Engineer: Which surface of the target does the binder cover? The target is a DUF6898 domain-containing protein from Caenispirillum, and the binder is a nanobody.

Target sequence: MAARQPGDVLFEITYQGNVARCSAIDVATNTEVSIVAPATYSRFTLQQNALRKLNRALEAKGQGGR

Starting nanobody: EVQLVESGGGLVQPGGSLRLSCVGSGRTSDIFDMGWYRQAPGQEPEFLARIYIDGVIDYADSVKGRFTISRDLAKSTVYLQMDYLKPEDTAVYYCNAFTLSRGRYAWGQGTQVTVSS

Folding the sequences together gives this model.
């Protein structure tokens, strides 16, 4: 792992009315996913859900398991 | 900042089992997930399993049914039980953890698993 650094993940949360959108972006691969949830969800829950979606997308692209 | 240390690797015969541990220390209070990867020489790291703070678990198809991830939240520790090991499981096994305060995965130094007769 010395030649590969952990990739940064960027989060963006936007609100429109009672709805929140949280995007997670893996900087190393430029992979972006979004989730949409009630605006009452905490920032922690929004980010965790978005990270989970991002991880699943990254596995499909880069892990040989498709 | 989180530091991760893997242990439990070693030499095992085909069909055998090993249990890996990964202990986190430092700022562990906002870990979102911990997971396991492996890397054989000359290859990219391969995702194996991940467990999230809410208890959701993901496995790679290649190890589903043979590997089991579990954790002890009080100790900031994640485990990988590996059963029915095959020579192709030979690799350095790494754990990682994502923390909100850092916005990135931290990685351990790895532990060698060798499956050979």

Analyst: The modelled site spans a helical face, a strand and the N-terminal loop. Every structure and binding effect here comes from computational prediction, not from experiment. Numbering runs sequentially along each chain, without an antibody scheme.

Engineer: The starting nanobody has no reliable pose, so G103 in CDR3 has no assignable contacts. Will G103->T let it engage the target more strongly?

Analyst: Yes, more strongly, the prediction says. T103 pairs backbones with target V9, makes another hydrogen bond to that backbone and rests against target F11, probably anchoring CDR3 to the strand. This mutant becomes the parent sequence.

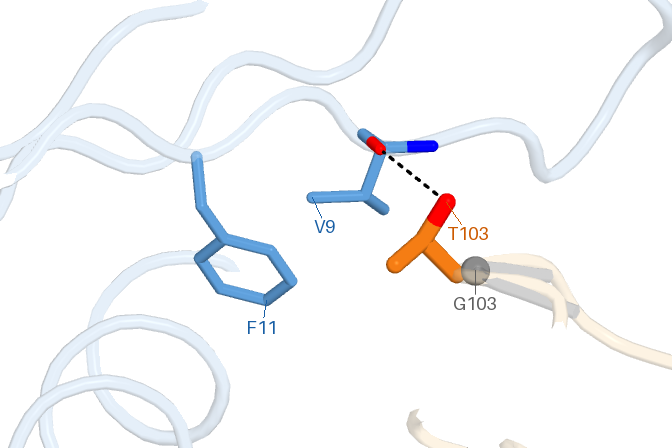
G103->T beside target V9 and F11, with the old residue gray, the new orange and the target's blue. Throughout, dashed lines are the polar contacts of just the one model drawn; some don't hold up in repeat predictions, and the text doesn't count them.

Engineer: In CDR2, Y52 lies against target R52 and hydrogen-bonds to N55. Does Y52->E disrupt association?

Analyst: Yes, predicted association is severely disrupted. No dependable pose remains, perhaps because glutamate lacks the ring that lies along the arginine.

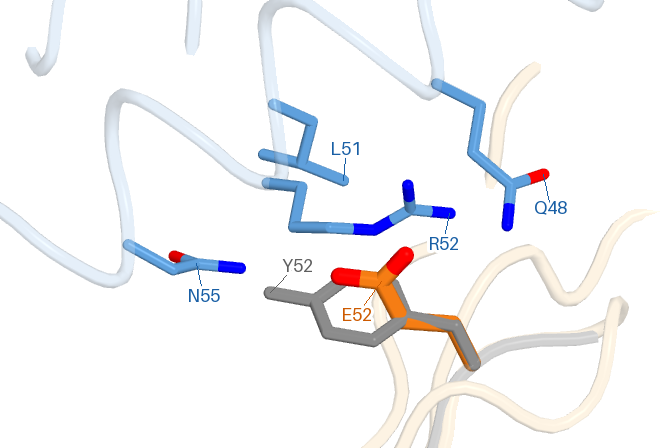
Y52->E, overlaid on the parent pose, with target Q48, L51, R52 and N55.

Engineer: Is binding impaired by T103->I, at the threonine holding target V9 and F11?

Analyst: Yes, heavily impaired in the model, which cannot place the binder reliably. Isoleucine is similarly branched but, like glycine, has no hydroxyl, suggesting that the side-chain hydrogen bond matters.

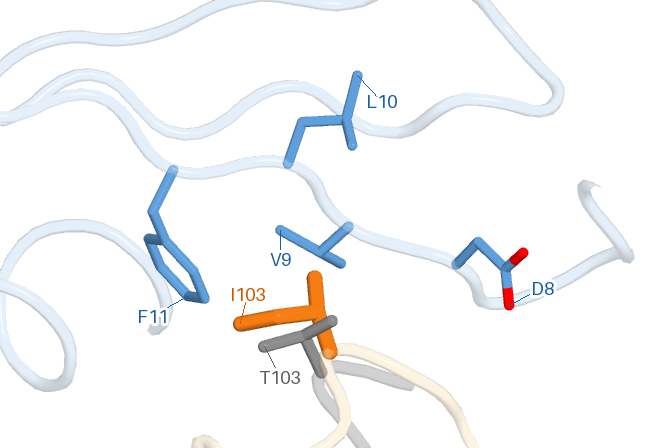
T103->I, overlaid on the parent pose, with target D8, V9, L10 and F11.

Engineer: F32 in CDR1 touches F44, Q47, Q48 and L51 on the target's helical face. Explain what F32->Y does to binding.

Analyst: It impairs predicted binding, and the pose becomes uncertain. The added hydroxyl may be hard to accommodate against the helix.

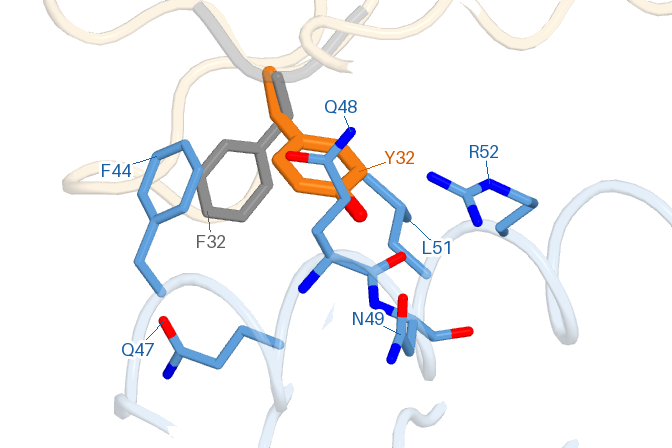
F32->Y, overlaid on the parent pose, with target F44, Q47, Q48, N49, L51 and R52.

Engineer: In CDR2, R50 touches target N55 and forms a salt bridge with E59, while I53 grazes target F44 and Q48. Is the interaction likely to be reinforced by R50->K + I53->F?

Analyst: No, likely undermined badly, with no trustworthy pose predicted. Lysine's shorter reach or phenylalanine's bulk could be responsible; this mutant cannot separate them.

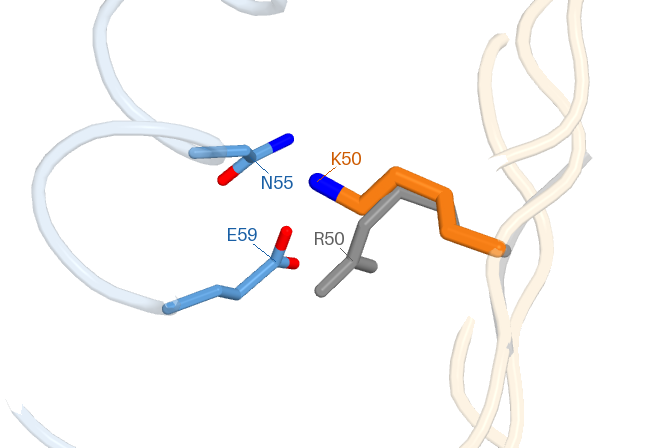
R50->K, overlaid on the parent pose, with target N55 and E59.

Engineer: F32 sits against the helix, and L100 in CDR3 just brushes target Q47. Will F32->M + L100->F make engagement stronger?

Analyst: Yes, far stronger by prediction, and this becomes the parent sequence. M32 keeps target F44, Q47 and Q48, leaves L51 and hydrogen-bonds to Q48 through its backbone. F100 covers target R43, F44 and Q47. A flexible chain and a broad ring may fit the helix better, though the pair alone credits neither.

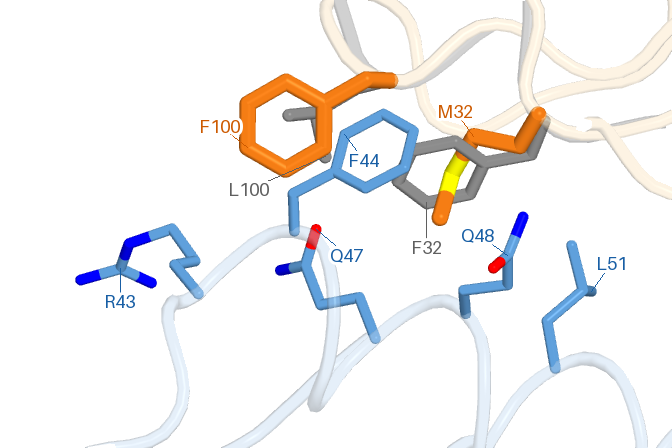
F32->M + L100->F with target R43, F44, Q47, Q48 and L51.

Engineer: Binder I53 now rests on target F44. Does I53->M disrupt association?

Analyst: No, computed association is promoted, giving a new parent sequence. M53 keeps F44, and its backbone bonds to target Q48 while M32's lets go. Binder Y52 and D54 gain contact with Q48, and W107 with target R4. An unbranched chain may let CDR2 settle closer.

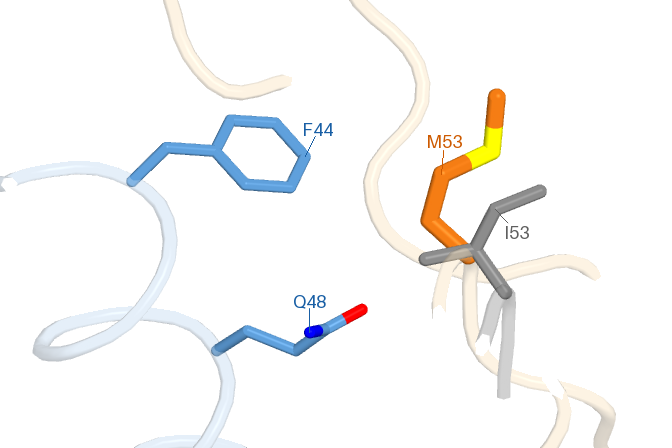
I53->M with target F44 and Q48.

Engineer: Y105 in CDR3 hydrogen-bonds to target N55. Is binding impaired by Y105->W?

Analyst: Yes, the model has it impaired. Tryptophan trades that bond for contact with target G7, V9 and R66. Binder D54 loses packing against target Q48, and W107 loses its R4 contact and Q5 hydrogen bond, so the larger ring may unsettle the fit.

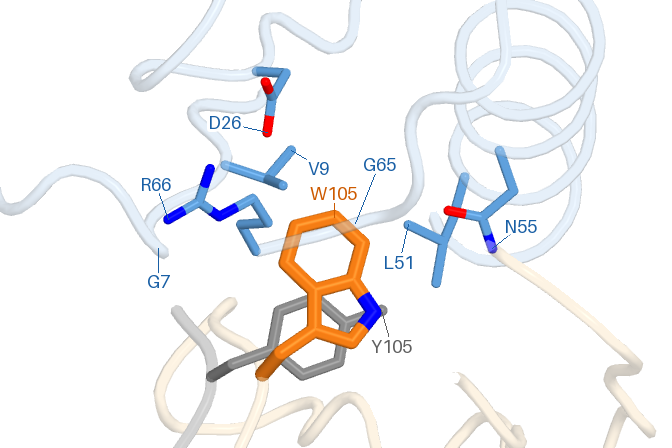
Y105->W with target G7, V9, D26, L51, N55, G65 and R66.

Engineer: Binder Y52 now touches target Q48 as well as R52 and N55. Is Y52->N likely to reinforce the interaction?

Analyst: No, it is expected to undermine it greatly, leaving no clear pose. As with glutamate, polarity apparently cannot replace tyrosine's ring and reach.

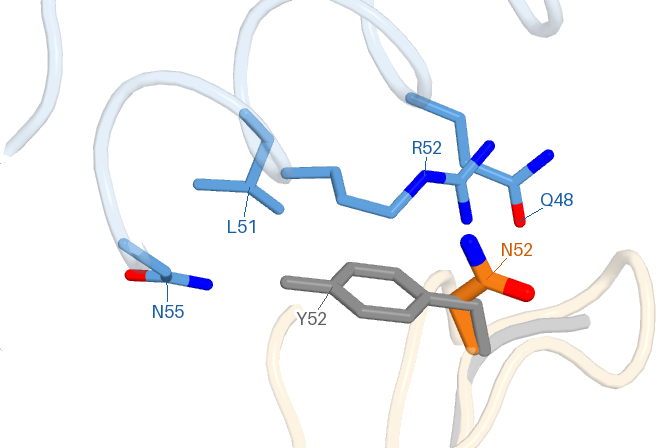
Y52->N, overlaid on the parent pose, with target Q48, L51, R52 and N55.

Engineer: Binder F100 covers target R43, F44 and Q47. Will F100->A let the binder engage more strongly?

Analyst: No, about as strongly in the prediction, so the parent sequence keeps F100. Alanine touches only F44, while M32 exchanges target Q48 for L51. The ring's extra contacts seem dispensable.

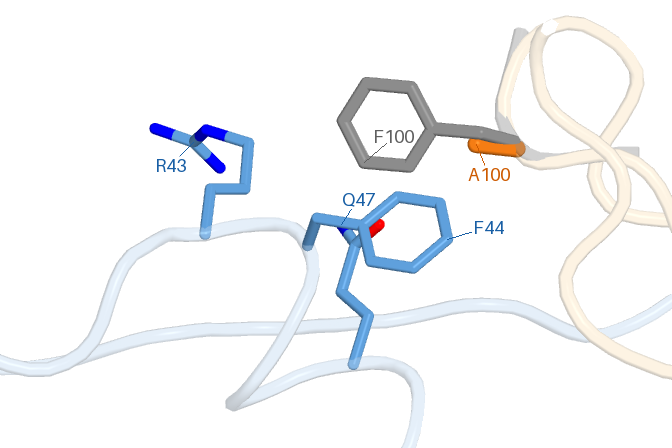
F100->A with target R43, F44 and Q47.

Engineer: T99 in CDR3 makes no consistent target contact. Does T99->D disrupt association?

Analyst: No, modelled association is essentially unaffected, and T99 stays. Aspartate makes no lasting contact either, which probably explains the tolerance. Elsewhere, M32 gains target L51, and G108 loses its backbone bond to target R4.

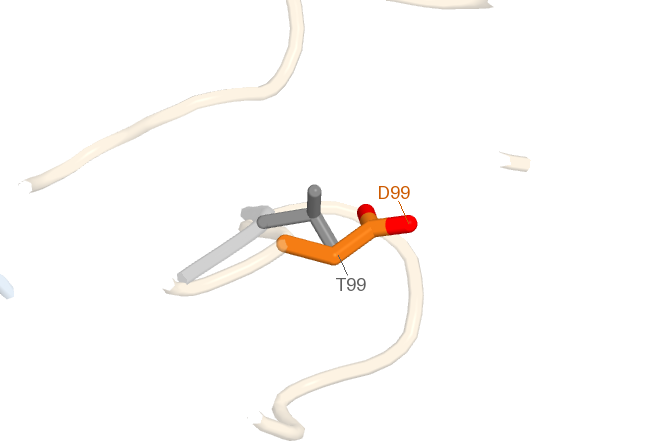
T99->D, with no target residue close enough to draw.

Engineer: Binder M53 lies on target F44 and bonds to Q48 through its backbone. Is binding impaired by M53->S?

Analyst: Yes, predicted binding is sharply impaired, with no settled pose. Serine offers the same backbone, so the missing hydrophobic side chain is the likely cause.

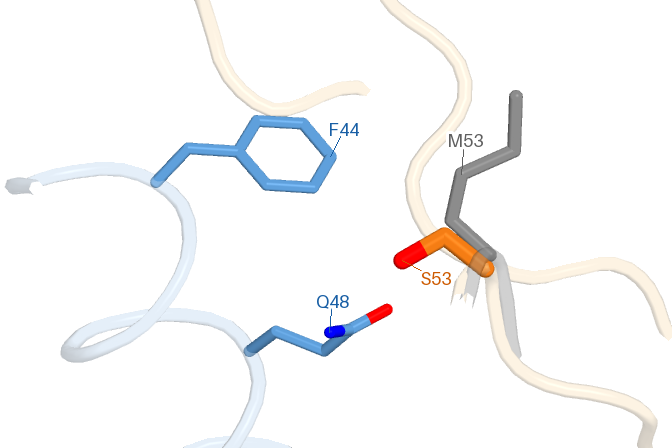
M53->S, overlaid on the parent pose, with target F44 and Q48.

Engineer: Binder M32 contacts target F44, Q47 and Q48. Explain what the reversion M32->F does.

Analyst: It greatly impairs computed binding. Phenylalanine keeps those contacts and adds L51, but Y52 loses target Q48, and M53 loses both F44 and Q48. The rigid ring may hold CDR2 away. Given alanine's tolerance at 100, methionine probably supplies most of the earlier pair's gain.

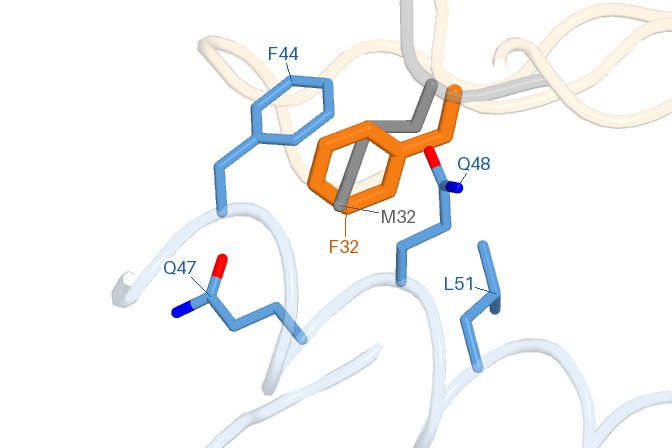
M32->F with target F44, Q47, Q48 and L51.

Engineer: V56 in CDR2 leans on target R52. Is the interaction likely to be reinforced by V56->S?

Analyst: No, it is predicted to be seriously undermined. Serine hydrogen-bonds to R52, but the pose shifts, and M53 and D54 lose their packing against target F44 and Q48. Valine's nonpolar contact may keep the loop positioned.

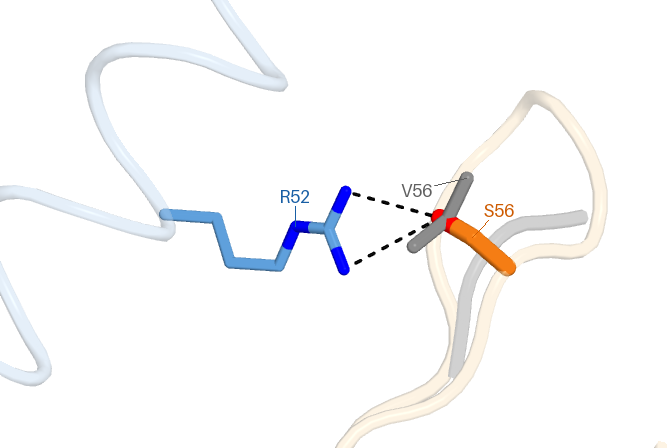
V56->S with target R52, the parent overlaid on the mutant's pose.

Engineer: D58 in CDR2 lies against target R56 in a salt bridge, but also near the like-charged E59. Will D58->G strengthen engagement?

Analyst: No, modelled engagement is far weaker. Glycine holds no stable contact, and the binder loses M53's and D54's packing and G108's bond to target R4. The salt bridge probably outweighs the repulsion, and glycine may also loosen the backbone.

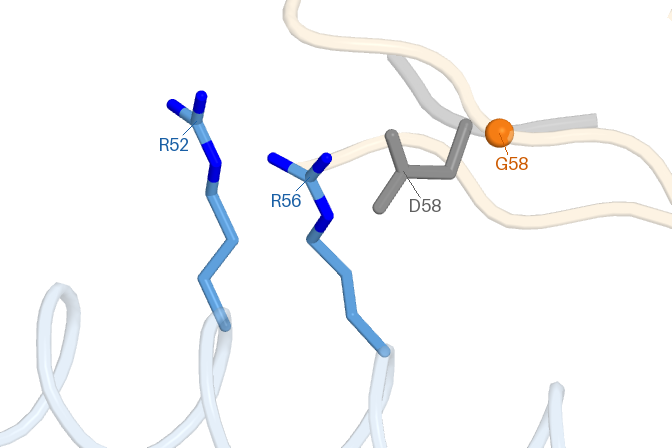
D58->G with target R52 and R56.

Engineer: Binder R50 meets target N55 and pairs with E59. Does R50->L disrupt association?

Analyst: Yes, drastically in the prediction, which yields no convincing pose. Leucine cannot form the salt bridge. Charge alone may not suffice either, although the lysine mutant's second substitution leaves that open.

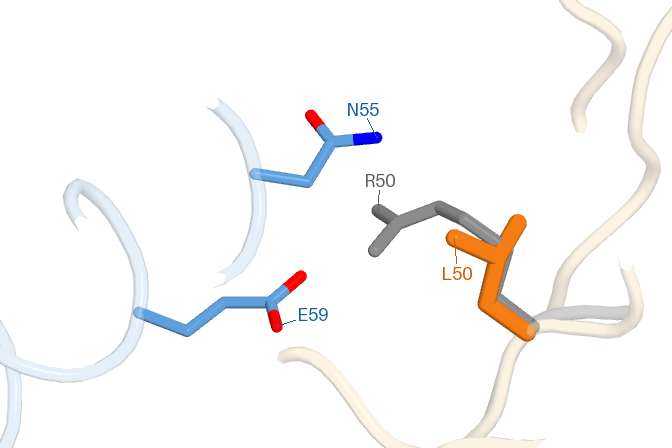
R50->L, overlaid on the parent pose, with target N55 and E59.

Engineer: Binder T99 has no regular partner, and Y105 bonds to target N55. Is binding impaired by T99->D + Y105->W?

Analyst: Yes, strongly impaired, as computed. D99 stays unengaged, while W105 pairs backbones with target G7 and touches L51 and N55. Binder D33 and F100 gain target Q48, but M32 loses Q47 and Q48, and R50 loses N55. These contacts don't clearly explain why the drop exceeds that for tryptophan alone.

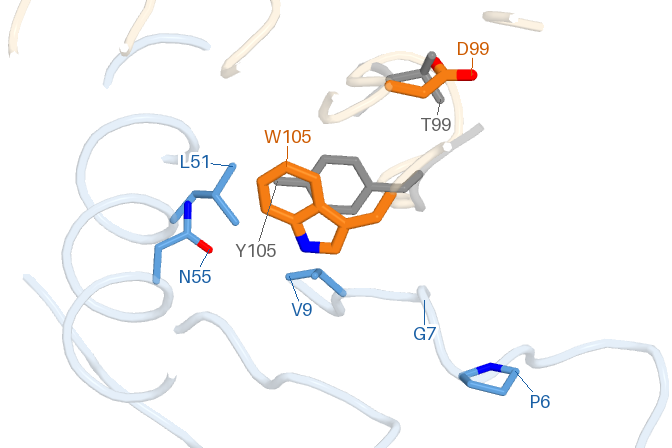
T99->D + Y105->W with target P6, G7, V9, L51 and N55.

Engineer: Which design comes out best overall?

Analyst: The one carrying G103->T + F32->M + L100->F + I53->M. It has a confidently modelled interface and is predicted to bind far better than the start.

Its sequence: EVQLVESGGGLVQPGGSLRLSCVGSGRTSDIMDMGWYRQAPGQEPEFLARIYMDGVIDYADSVKGRFTISRDLAKSTVYLQMDYLKPEDTAVYYCNAFTFSRTRYAWGQGTQVTVSS

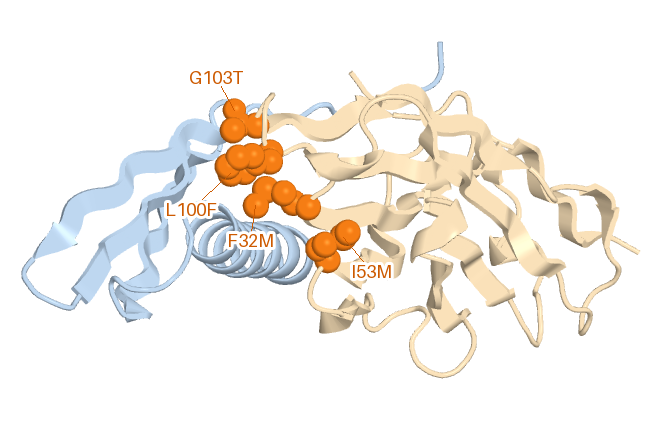
The whole final complex, target pale blue and binder pale orange, with side chains that differ from the start as orange spheres.

Engineer: What does this target want from a binder?

Analyst: The predictions favor flexible, hydrophobic methionines at binder positions 32 and 53, around target F44 and Q48, and threonine at 103 to hydrogen-bond with the strand at V9. Along the helix, they favor binder Y52 and V56 against target R52, Y105 bonded to N55, and complementary charges: binder R50 with target E59, and binder D58 with target R56. Framework residues, including W107, cover the target's N-terminal loop, though no substitution tests them.

Positions 99 and 100 each tolerate the single substitution described. The predictions disfavor aromatic rings at 32, tryptophan at 105, isoleucine or glycine at 103, smaller polar residues at 52, 53 or 56, and removing either salt bridge to the helix.